# Reshaping a minibinder for a Petrotoga mobilis enzyme

A cysteine sits near the end of a helix on 2-C-methyl-D-erythritol 2,4-cyclodiphosphate synthase from Petrotoga mobilis, offering a small nonpolar surface among polar neighbours. It is the landmark of the site addressed here by an 80-residue minibinder.

Target sequence: MLKIGFGYDVHPFAENRRLILGGVVINHPKGYGLLGHSDGDVFFHALIDSLLGMCGLGSIGEYFPESKEFENISSSILLEKTIDLINKRYIVKINNIDVVIISKSVNISSITGQIKNNTSCILNLEVSRINLKGKSGNGLGVGGNDQGIEVYCTILGEIDEI

Starting binder: NEEKKEIKKLLDESEKLAKEALEILKEMGAKSDEVENVAFKVETLQEMNEDDDVEVNLDIVKIMLKKQKKLKKRVEELAQ

The predicted pose of the binder on its target:
Amino acid sequence: MLKIGFGYDVHPFAENRRLILGGVVINHPKGYGLLGHSDGDVFFHALIDSLLGMCGLGSIGEYFPESKEFENISSSILLEKTIDLINKRYIVKINNIDVVIISKSVNISSITGQIKNNTSCILNLEVSRINLKGKSGNGLGVGGNDQGIEVYCTILGEIDEI
Amino acid sequence: NEEKKEIKKLLDESEKLAKEALEILKEMGAKSDEVENVAFKVETLQEMNEDDDVEVNLDIVKIMLKKQKKLKKRVEELAQ
């Protein structure tokens, strides 16, 4: 059965944090990272939510609450756990992924290739099936006012039980 | 630094394992779609390994290596 998933996430900038986006370590112009209970990788968080949504399994917070177990955990590990959880219930064939990333201060176009490569390797999905669009936000919203980074992730796949 | 050296070492090993899996598939006469599926992984890992300007998080590189070890083991079993 064809299904779509949609994930949205947003994390504010914070001092004394590494900026990690889609598994890429970025040097922010002002030295900021993203605030979060995990490593703050807002791209992987939105991707996790889109995967869960595609499978009708709820949202990231239901499986990875803000507890001691998940404090400072790498979001790539959360993504692996999500894939494992999904594969216990469903046969999933991802068709494609399309993502919007909104940031004023981070140059998304310079890192899209590596984010796609990282995502391709974890999902075992051809890079040609992954698309990333960087937006400045035009001075509006959290991303456009340079308060943090927003991600919208849409996924299309074929889902079968057992 | 030491973290960057470890990342490079793991990416080198990941690329090597994927290439070895690809060679086994070719030698056993695997179907073209199976060969192509592993071939794009080799190309992706090569691109990552050639890109010195973009830093990848160590944890994701460890996951990538684990996946290539599983891939090679599965391909070796198919070839027997």
């Amino acid at each position: 059965m064809l299904k779509i998933g949609f994930g949205y996430d947003v994390h504010p900038f914070a001092e004394n944090r590494r900026l990690i986006l889609g598994g890429v370590v970025i040097n922010h112009p002002k030295g900021y990272g993203l605030l979060g209970h995990s490593d703050g990788d807002v791209f992987f968080h939105a991707l996790i939510d889109s995967l869960l949504g595609m499978c009708g399994l709820g949202s990231i917070g239901e499986y990875f609450p803000e507890s001691k177990e998940f404090e400072n955990i790498s979001s790539s590990i959360l993504l692996e756990k999500t894939i494992d959880l999904i594969n216990k219930r469903y046969i999933v064939k991802i068709n494609n992924i399309d993502v919007v990333i909104i940031s004023k201060s981070v140059n998304i176009s310079s890192i899209t290739g590596q984010i796609k490569n990282n995502t391709s390797c974890i999902l075992n999905l051809e890079v040609s099936r992954i698309n990333l669009k960087g937006k400045s936000g035009n001075g509006l919203g959290v991303g456009g006012n340079d308060q943090g980074i927003e991600v919208y992730c849409t996924i299309l796949g074929e889902i079968d039980e057992i | 630094n030491e973290e960057k050296k470890e990342i490079k070492k793991l990416l080198d090993e990941s690329e090597k394992l994927a290439k070895e899996a690809l060679e086994i598939l070719k030698e056993m006469g695997a179907k073209s779609d199976e060969v192509e599926n592993v071939a794009f992984k080799v190309e992706t890992l090569q691109e990552m390994n050639e890109d010195d300007d973009v830093e990848v998080n160590l944890d994701i590189v460890k996951i990538m290596l684990k996946k290539q070890k599983k891939l090679k083991k599965r391909v070796e079993e198919l070839a027997q």

All structures and effects are computed rather than measured, with each outcome drawn from comparing how predicted interfaces score.

The binder faces the target with helix 2, helix 3 and the loop between them. Each variant makes substitutions in the binder and is compared with the parent sequence, the best design up to that point.

## The loop and its flanking helices

Phe40Asp + Asp53Glu + Val54Tyr + Asn57Gln scores above the starting binder and becomes the parent sequence. In the loop, Gln57 keeps the backbone hydrogen bond to target Gly23, while its longer side chain reaches target Ile20 and hydrogen-bonds to Asp39 and Ser74. Binder Tyr54 leaves target Val24 but adds a hydrogen bond to Asn118. On helix 2, Asp40 gives up the phenylalanine's packing against target Leu125 and Glu126. The new loop bonds plausibly drive the gain, though no substitution is isolated.

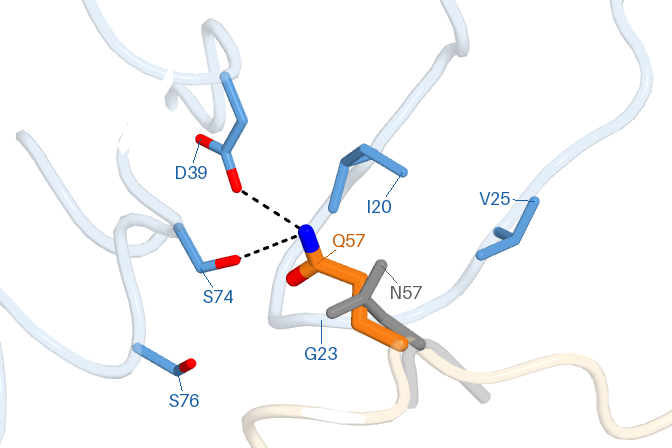
Asn57Gln, with the old side chain gray, the new one orange, and target residues including Ile20, Asp39 and Ser74 blue. Dashes in these pictures mark polar contacts in a single prediction; the text counts only contacts that most of the models share.

Lys41Leu + Asp52Glu + Ile60Ala + Gln68Arg is predicted to impair binding. Ile60, on helix 3, nestles among target Phe44, Ser76, Asn118 and Ile122, a pocket that alanine hardly reaches. The vacated space probably outweighs the new contacts that binder Leu41 and Arg68 make around target Cys121.

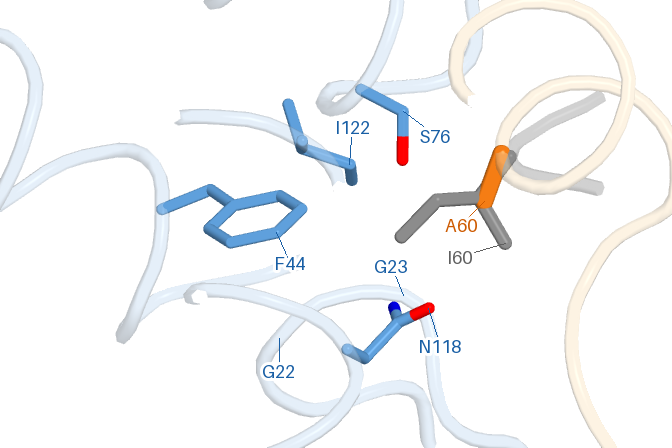
Ile60Ala beside target Phe44, Ser76, Asn118 and Ile122.

Asn37His + Glu55Ile + Gln57Ser + Lys67Phe comes out far behind in the prediction. The loop loses its backbone hydrogen bonds to target Gly23 and Val25, and phenylalanine on helix 3 cannot replace the lysine's salt bridge to target Glu80. Although binder His37 finds target Ser120, the whole binder shifts, suggesting that too many anchors have gone at once.

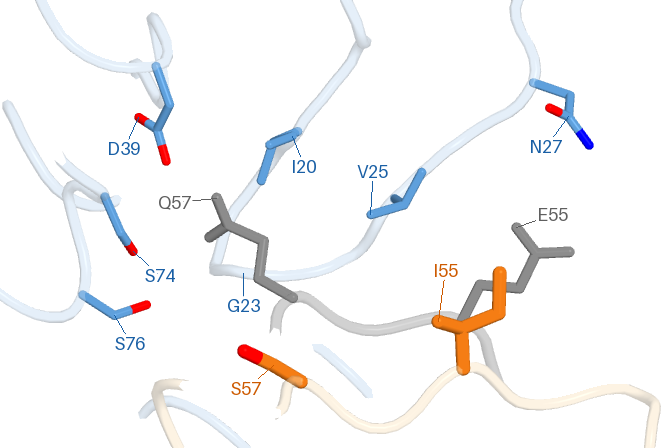
Gln57Ser and Glu55Ile near target Gly23, Val25 and Asp39.

Gln57Thr + Asp59Leu + Ile60Asn + Lys67Gln scores far below the parent sequence. The binder again moves, losing the bonds from position 57 to target Gly23 and Asp39, from 59 to Ser74, and from 67 to Glu80. Binder Asn60 hydrogen-bonds to target Ser76 and Asn118 but abandons Phe44 and Ile122, so an amide seems to suit only the polar part of this pocket.

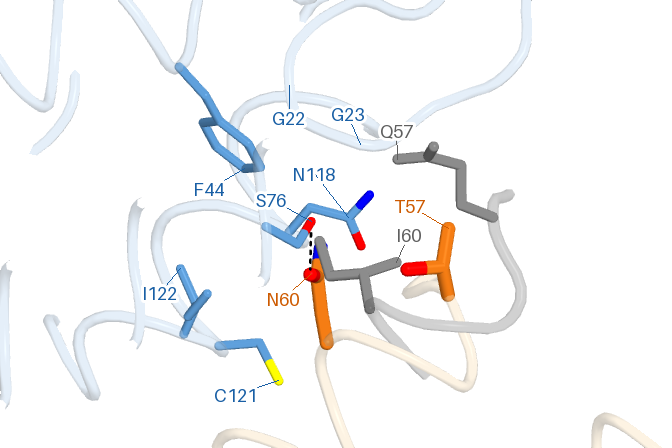
Ile60Asn and Gln57Thr with target Gly23, Phe44, Ser76 and Asn118.

## Around target Cys121 and Asn124

Met28Ile + Ser32Asp + Lys41Leu + Asp52Glu is predicted to bind slightly better and is carried forward. On helix 2, Leu41 surrenders the lysine's hydrogen bond to target Asn124 and only grazes Cys121, while binder Leu45 now settles against that cysteine. A more nonpolar face may suit this spot. The other substituted positions make no lasting target contact, but could act indirectly.

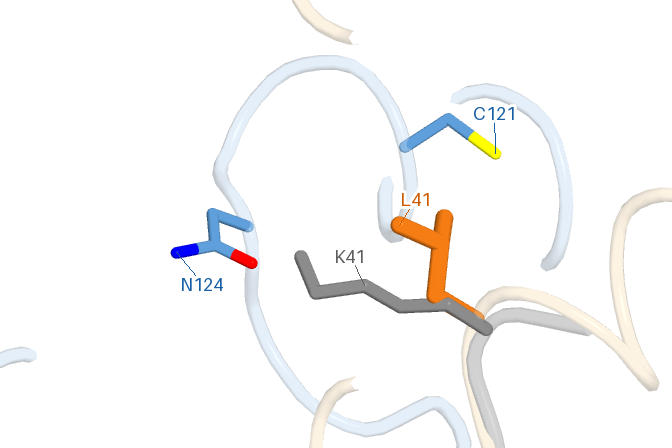
Lys41Leu next to target Cys121 and Asn124.

Ala21Ser + Gln68Arg comes out slightly ahead in the prediction, giving a new parent sequence. Where the glutamine on helix 3 had no stable partner, arginine donates hydrogen bonds to the backbone of target Cys121 and to Asn124. Ser21, on helix 1, does not engage the target, so the long arginine side chain is the likelier contributor.

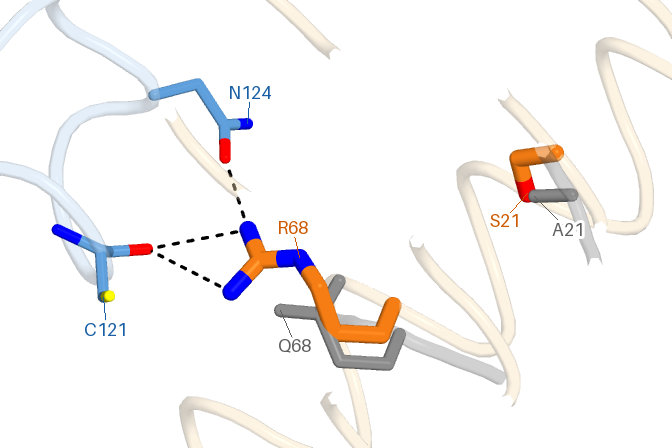
Gln68Arg and Ala21Ser, shown with target Cys121 and Asn124.

## Where the loop meets helix 3

Glu53Asp + Gln57Asn + Asp59Glu + Arg68Ile is predicted to bind far worse. Binder Asn57 retains the backbone bond to target Gly23 but, being a carbon shorter, misses Ile20 and Asp39. Binder Glu59 still lies against target Ser74 without hydrogen-bonding to it, and Ile68 loses the arginine's bonds. Even substitutions that preserve chemistry can remove contacts that depend on length.

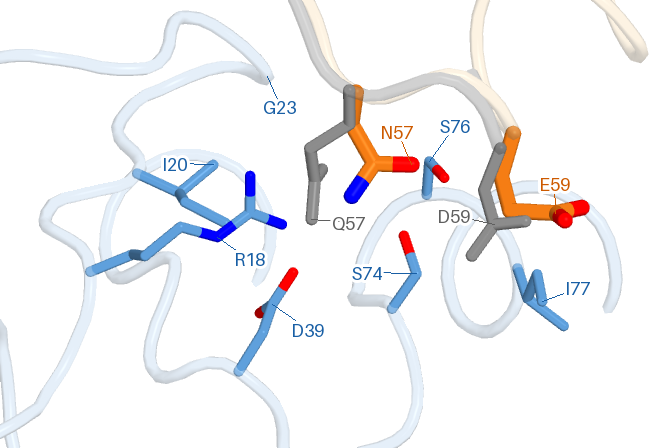
Gln57Asn and Asp59Glu near target Ile20, Asp39, Ser74 and Ile77.

Asp40Glu + Gln57Asn + Ile60Ala + Arg68Tyr scores far below the parent sequence. Binder position 57 again lets go of target Ile20 and Asp39, while alanine underfills the pocket at target Phe44. Binder Tyr68 touches target Cys121 without the arginine's hydrogen bonds, and Glu40 brings its negative charge close to target Glu126. Each could contribute to the drop.

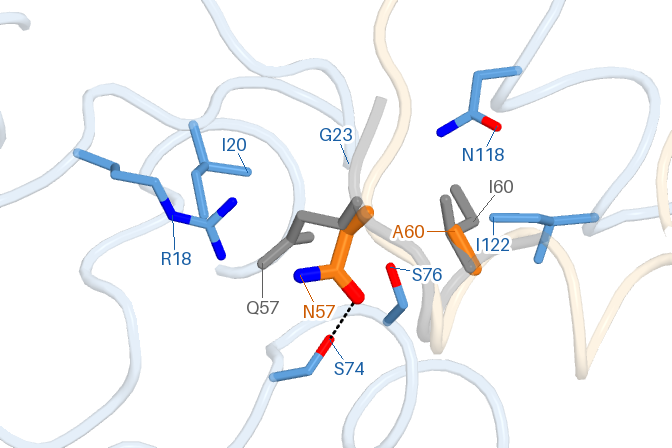
Gln57Asn and Ile60Ala with target Gly23, Ser74, Asn118 and Ile122.

## Facing target Glu126 and Glu80

Asp40Arg + Glu53Tyr + Met64Gln + Lys67Leu comes out behind in the prediction. In the parent sequence, Asp40 now hydrogen-bonds to the backbone of target Val127, and arginine trades this for a salt bridge to Glu126. On helix 3, Gln64 loses contact with target Asn118, and Leu67 drops the bridge to target Glu80, which binder Lys66 takes up. The new charge pairs apparently do not repay the losses.

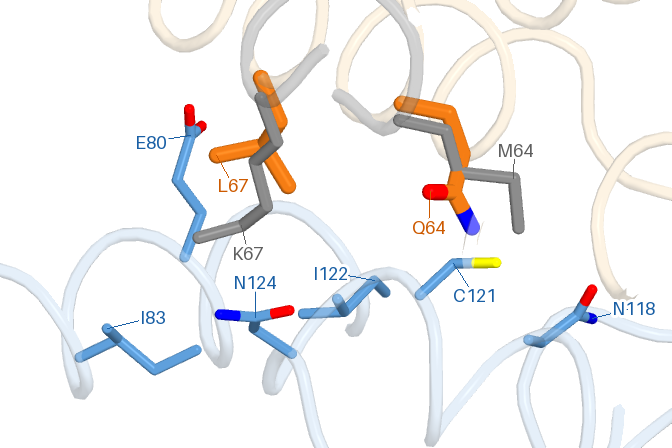
Lys67Leu and Met64Gln facing target Glu80, Asn118, Cys121 and Ile122.

With Asp40Trp + Glu53His, the design is predicted to bind worse. Tryptophan spreads over target Asn124, Leu125 and Glu126 but forfeits the bond to the Val127 backbone. Binder His53 gains a backbone hydrogen bond to target Gln114, while binder Asp59 loses its bond to target Ser74. Covering more of this edge may be worth less than a well-placed polar contact.

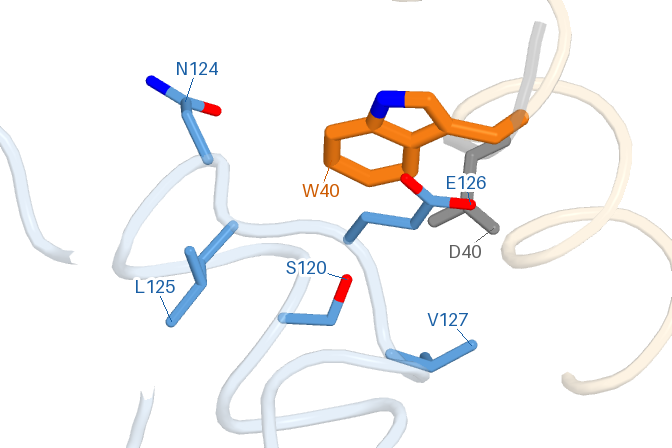
Asp40Trp beside target Asn124, Leu125, Glu126 and Val127.

## Along target Gln114, Asn118 and Cys121

Tyr54Leu + Asp59Asn + Ile60Val + Arg68Ile is predicted to impair binding severely. Binder Leu54 keeps target Gln114 but loses Asn118, having neither the tyrosine's reach nor its hydroxyl. Binder Asn59 no longer hydrogen-bonds to target Ser74, Val60 withdraws from target Phe44 and Ser76, and Ile68 finds no partner. The cost cannot be assigned to any one substitution.

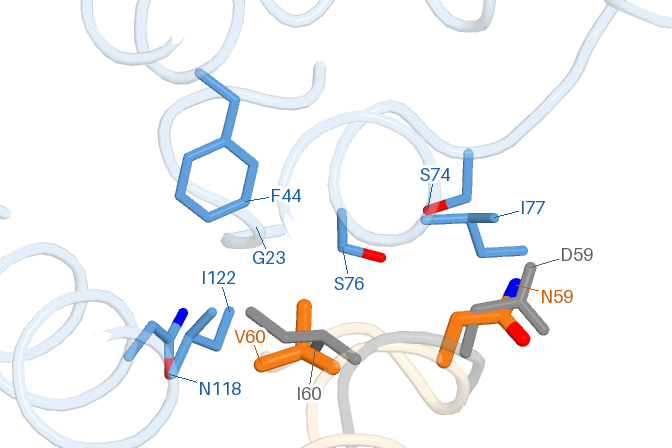
Ile60Val and Asp59Asn near target Phe44, Ser74, Ser76 and Asn118.

Thr44Val + Tyr54Glu + Ile60Val + Arg68Ile falls far behind in the prediction. On helix 2, valine rests against target Asn117 much as threonine did. Binder Glu54, however, only skims the target, giving up the tyrosine's hold on Gln114 and Asn118. That loss is a likely cause, alongside thinner packing at binder position 60 and the missing bonds at 68.

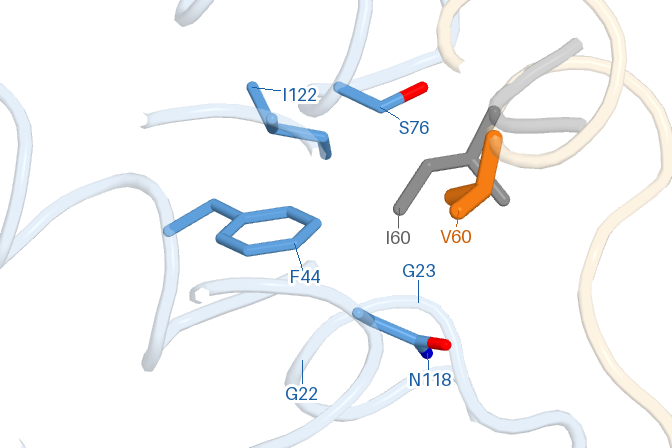
Ile60Val among target Phe44, Ser76, Asn118 and Ile122.

Glu53Gly + Arg68Phe scores about level with the parent sequence, which is retained. Phenylalanine replaces the arginine's hydrogen bonds with packing against target Cys121, and glycine makes a backbone bond to target Gln114. The salt bridge to target Glu80 passes from binder Lys67 to Lys66. The arginine's bonds thus appear replaceable, in keeping with the small gain that accompanied their arrival.

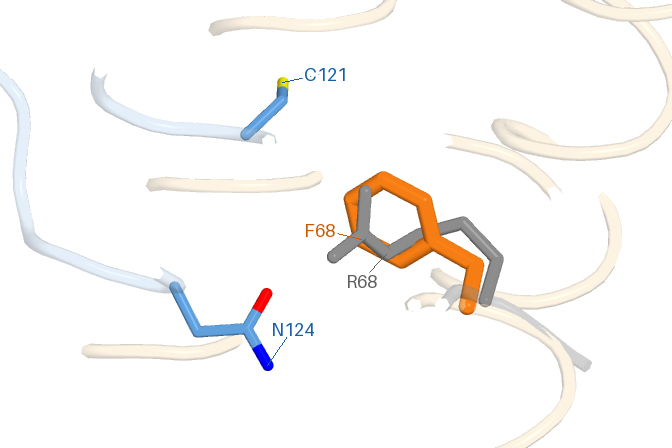
Arg68Phe next to target Cys121 and Asn124.

## Around target Ser74 and Ser76

Asp40Glu + Leu41Gln + Gln57Asn + Ile60Leu is predicted to bind worse. Binder Leu60 meets the same pocket residues as isoleucine, and position 41 remains marginal. The clearer changes are that Asn57 loses target Ile20 and Asp39, despite bonding to Ser74, and that binder Glu40 approaches the like-charged target Glu126. These are plausible causes, although leucine's different shape could also matter.

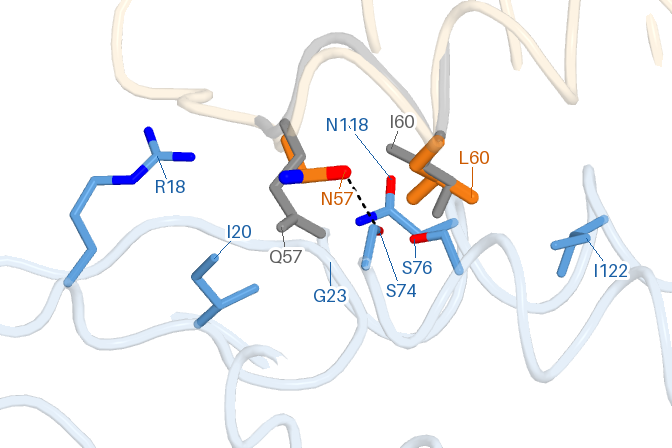
Ile60Leu and Gln57Asn with target Ile20, Gly23, Ser74 and Ile122.

Asp51Ser + Asp59Asn scores far below the parent sequence. Before the change, binder Asp51 hydrogen-bonds to target Gln114, and binder Asp59 to target Ser74. Afterwards the binder cannot be placed reliably, so there are no new contacts to interpret. At least one aspartate seems important, whether for these bonds or for shaping the loop and the start of helix 3.

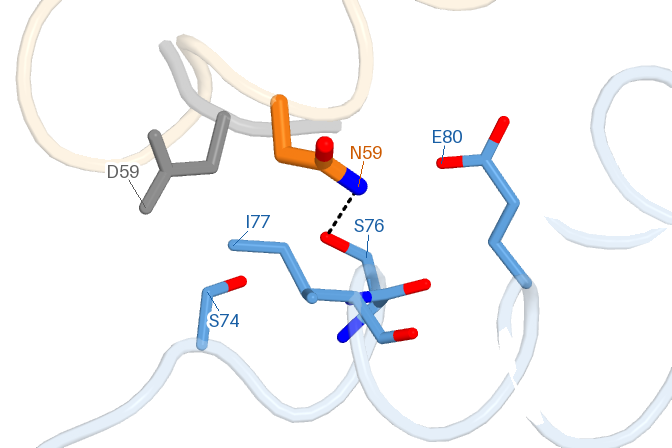
Asp59Asn shown with target Ser74, Ser76, Ile77 and Glu80.

## Across helices 2 and 3

Thr44Ser + Tyr54Leu + Lys67Leu + Arg68Trp comes out far behind in the prediction. Binder Ser44 adds hydrogen bonding to target Asn117, but Leu54 loses target Asn118, Leu67 cannot pair with target Glu80, and the tryptophan has no consistent contact. A local gain on helix 2 seems unable to offset losses in both the loop and helix 3.

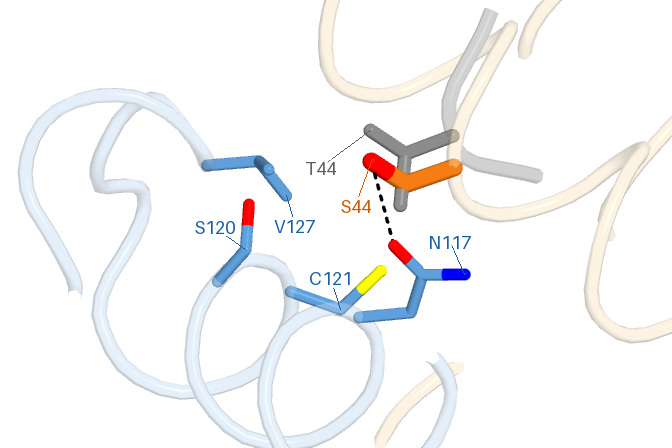
Thr44Ser near target Asn117, Ser120 and Cys121.

Glu47Gln + Ile60Val leaves predicted binding essentially unchanged and is not kept. On helix 2, Gln47 turns a glancing contact with target Asn117 into a hydrogen bond. Valine touches target Gly23 and Asn118 but no longer Phe44, Ser76 or Ile122. Either valine is tolerated or the new bond compensates, which suggests that Ile60Val alone does not explain the earlier large drops.

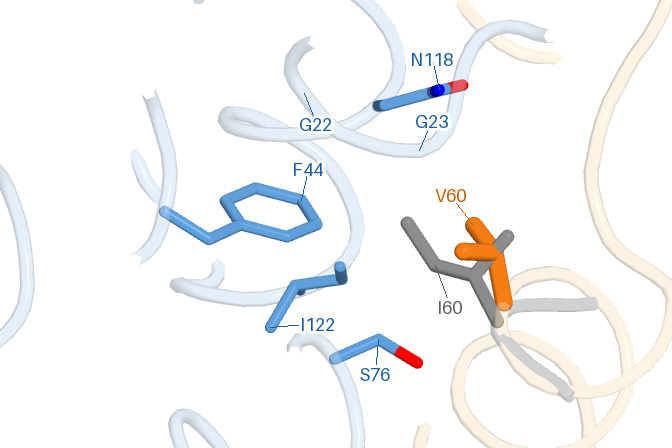
Ile60Val with target Gly23, Phe44, Asn118 and Ile122.

Asp40His + Glu53His + Tyr54Asn + Lys67Arg scores below the parent sequence. Binder Arg67 preserves the positive charge and the contact with target Ile122, yet misses the salt bridge to Glu80. Binder Asn54 falls short of target Asn118, and His40 bonds to target Glu126 in place of Val127. The loop also loses its backbone bond to target Val25, so a looser loop may share the blame.

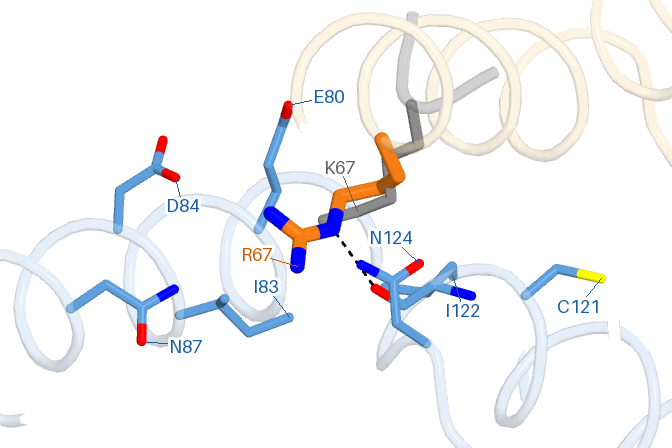
Lys67Arg facing target Glu80, Ile83 and Ile122.

## The interface as a whole

The best design overall is the parent sequence established by Ala21Ser + Gln68Arg, and it is predicted to bind far better than the start, with a confidently modelled interface. In full, it carries Ala21Ser + Met28Ile + Ser32Asp + Phe40Asp + Lys41Leu + Asp52Glu + Asp53Glu + Val54Tyr + Asn57Gln + Gln68Arg.

Final binder: NEEKKEIKKLLDESEKLAKESLEILKEIGAKDDEVENVADLVETLQEMNEDEEYEVQLDIVKIMLKKRKKLKKRVEELAQ

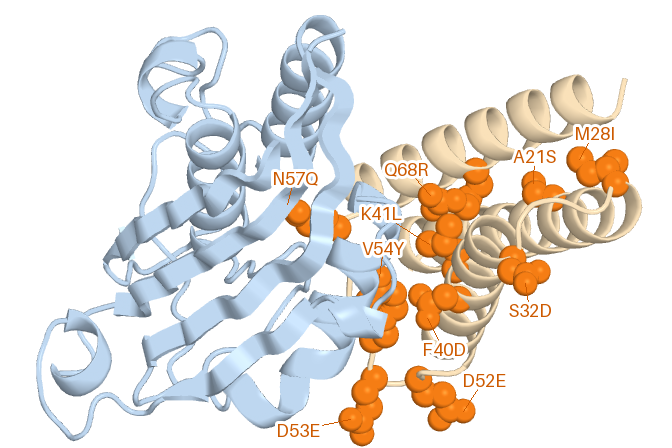
The final complex, with the target pale blue, the binder pale orange, and side chains that differ from the start as orange spheres.

Because substitutions come in groups, the preferences at each position are inferences. The predictions favor a binder loop whose backbone pairs with target Gly23 and Val25, with a glutamine at 57 long enough to reach target Ile20 and Asp39, and a tyrosine at 54 spanning target Gln114 and Asn118. They also favor keeping aspartates at binder positions 51 and 59, bonded to target Gln114 and Ser74.

On helix 3, they favor a branched hydrophobic residue at 60, isoleucine or possibly valine, and a lysine at 67 opposite target Glu80. Nonpolar binder residues Leu45, Met48 and Met64 surround target Cys121, with arginine or perhaps phenylalanine at 68 as a modest addition. At binder position 40, a short aspartate reaches the backbone of target Val127.

The predictions disfavor shorter side chains at binder positions 54 and 57, alanine or a polar residue at 60, larger residues at 40, and replacement of Asp59 or Lys67. Even conservative swaps deserve caution, since the modelled contacts at this site depend on reach as well as chemistry.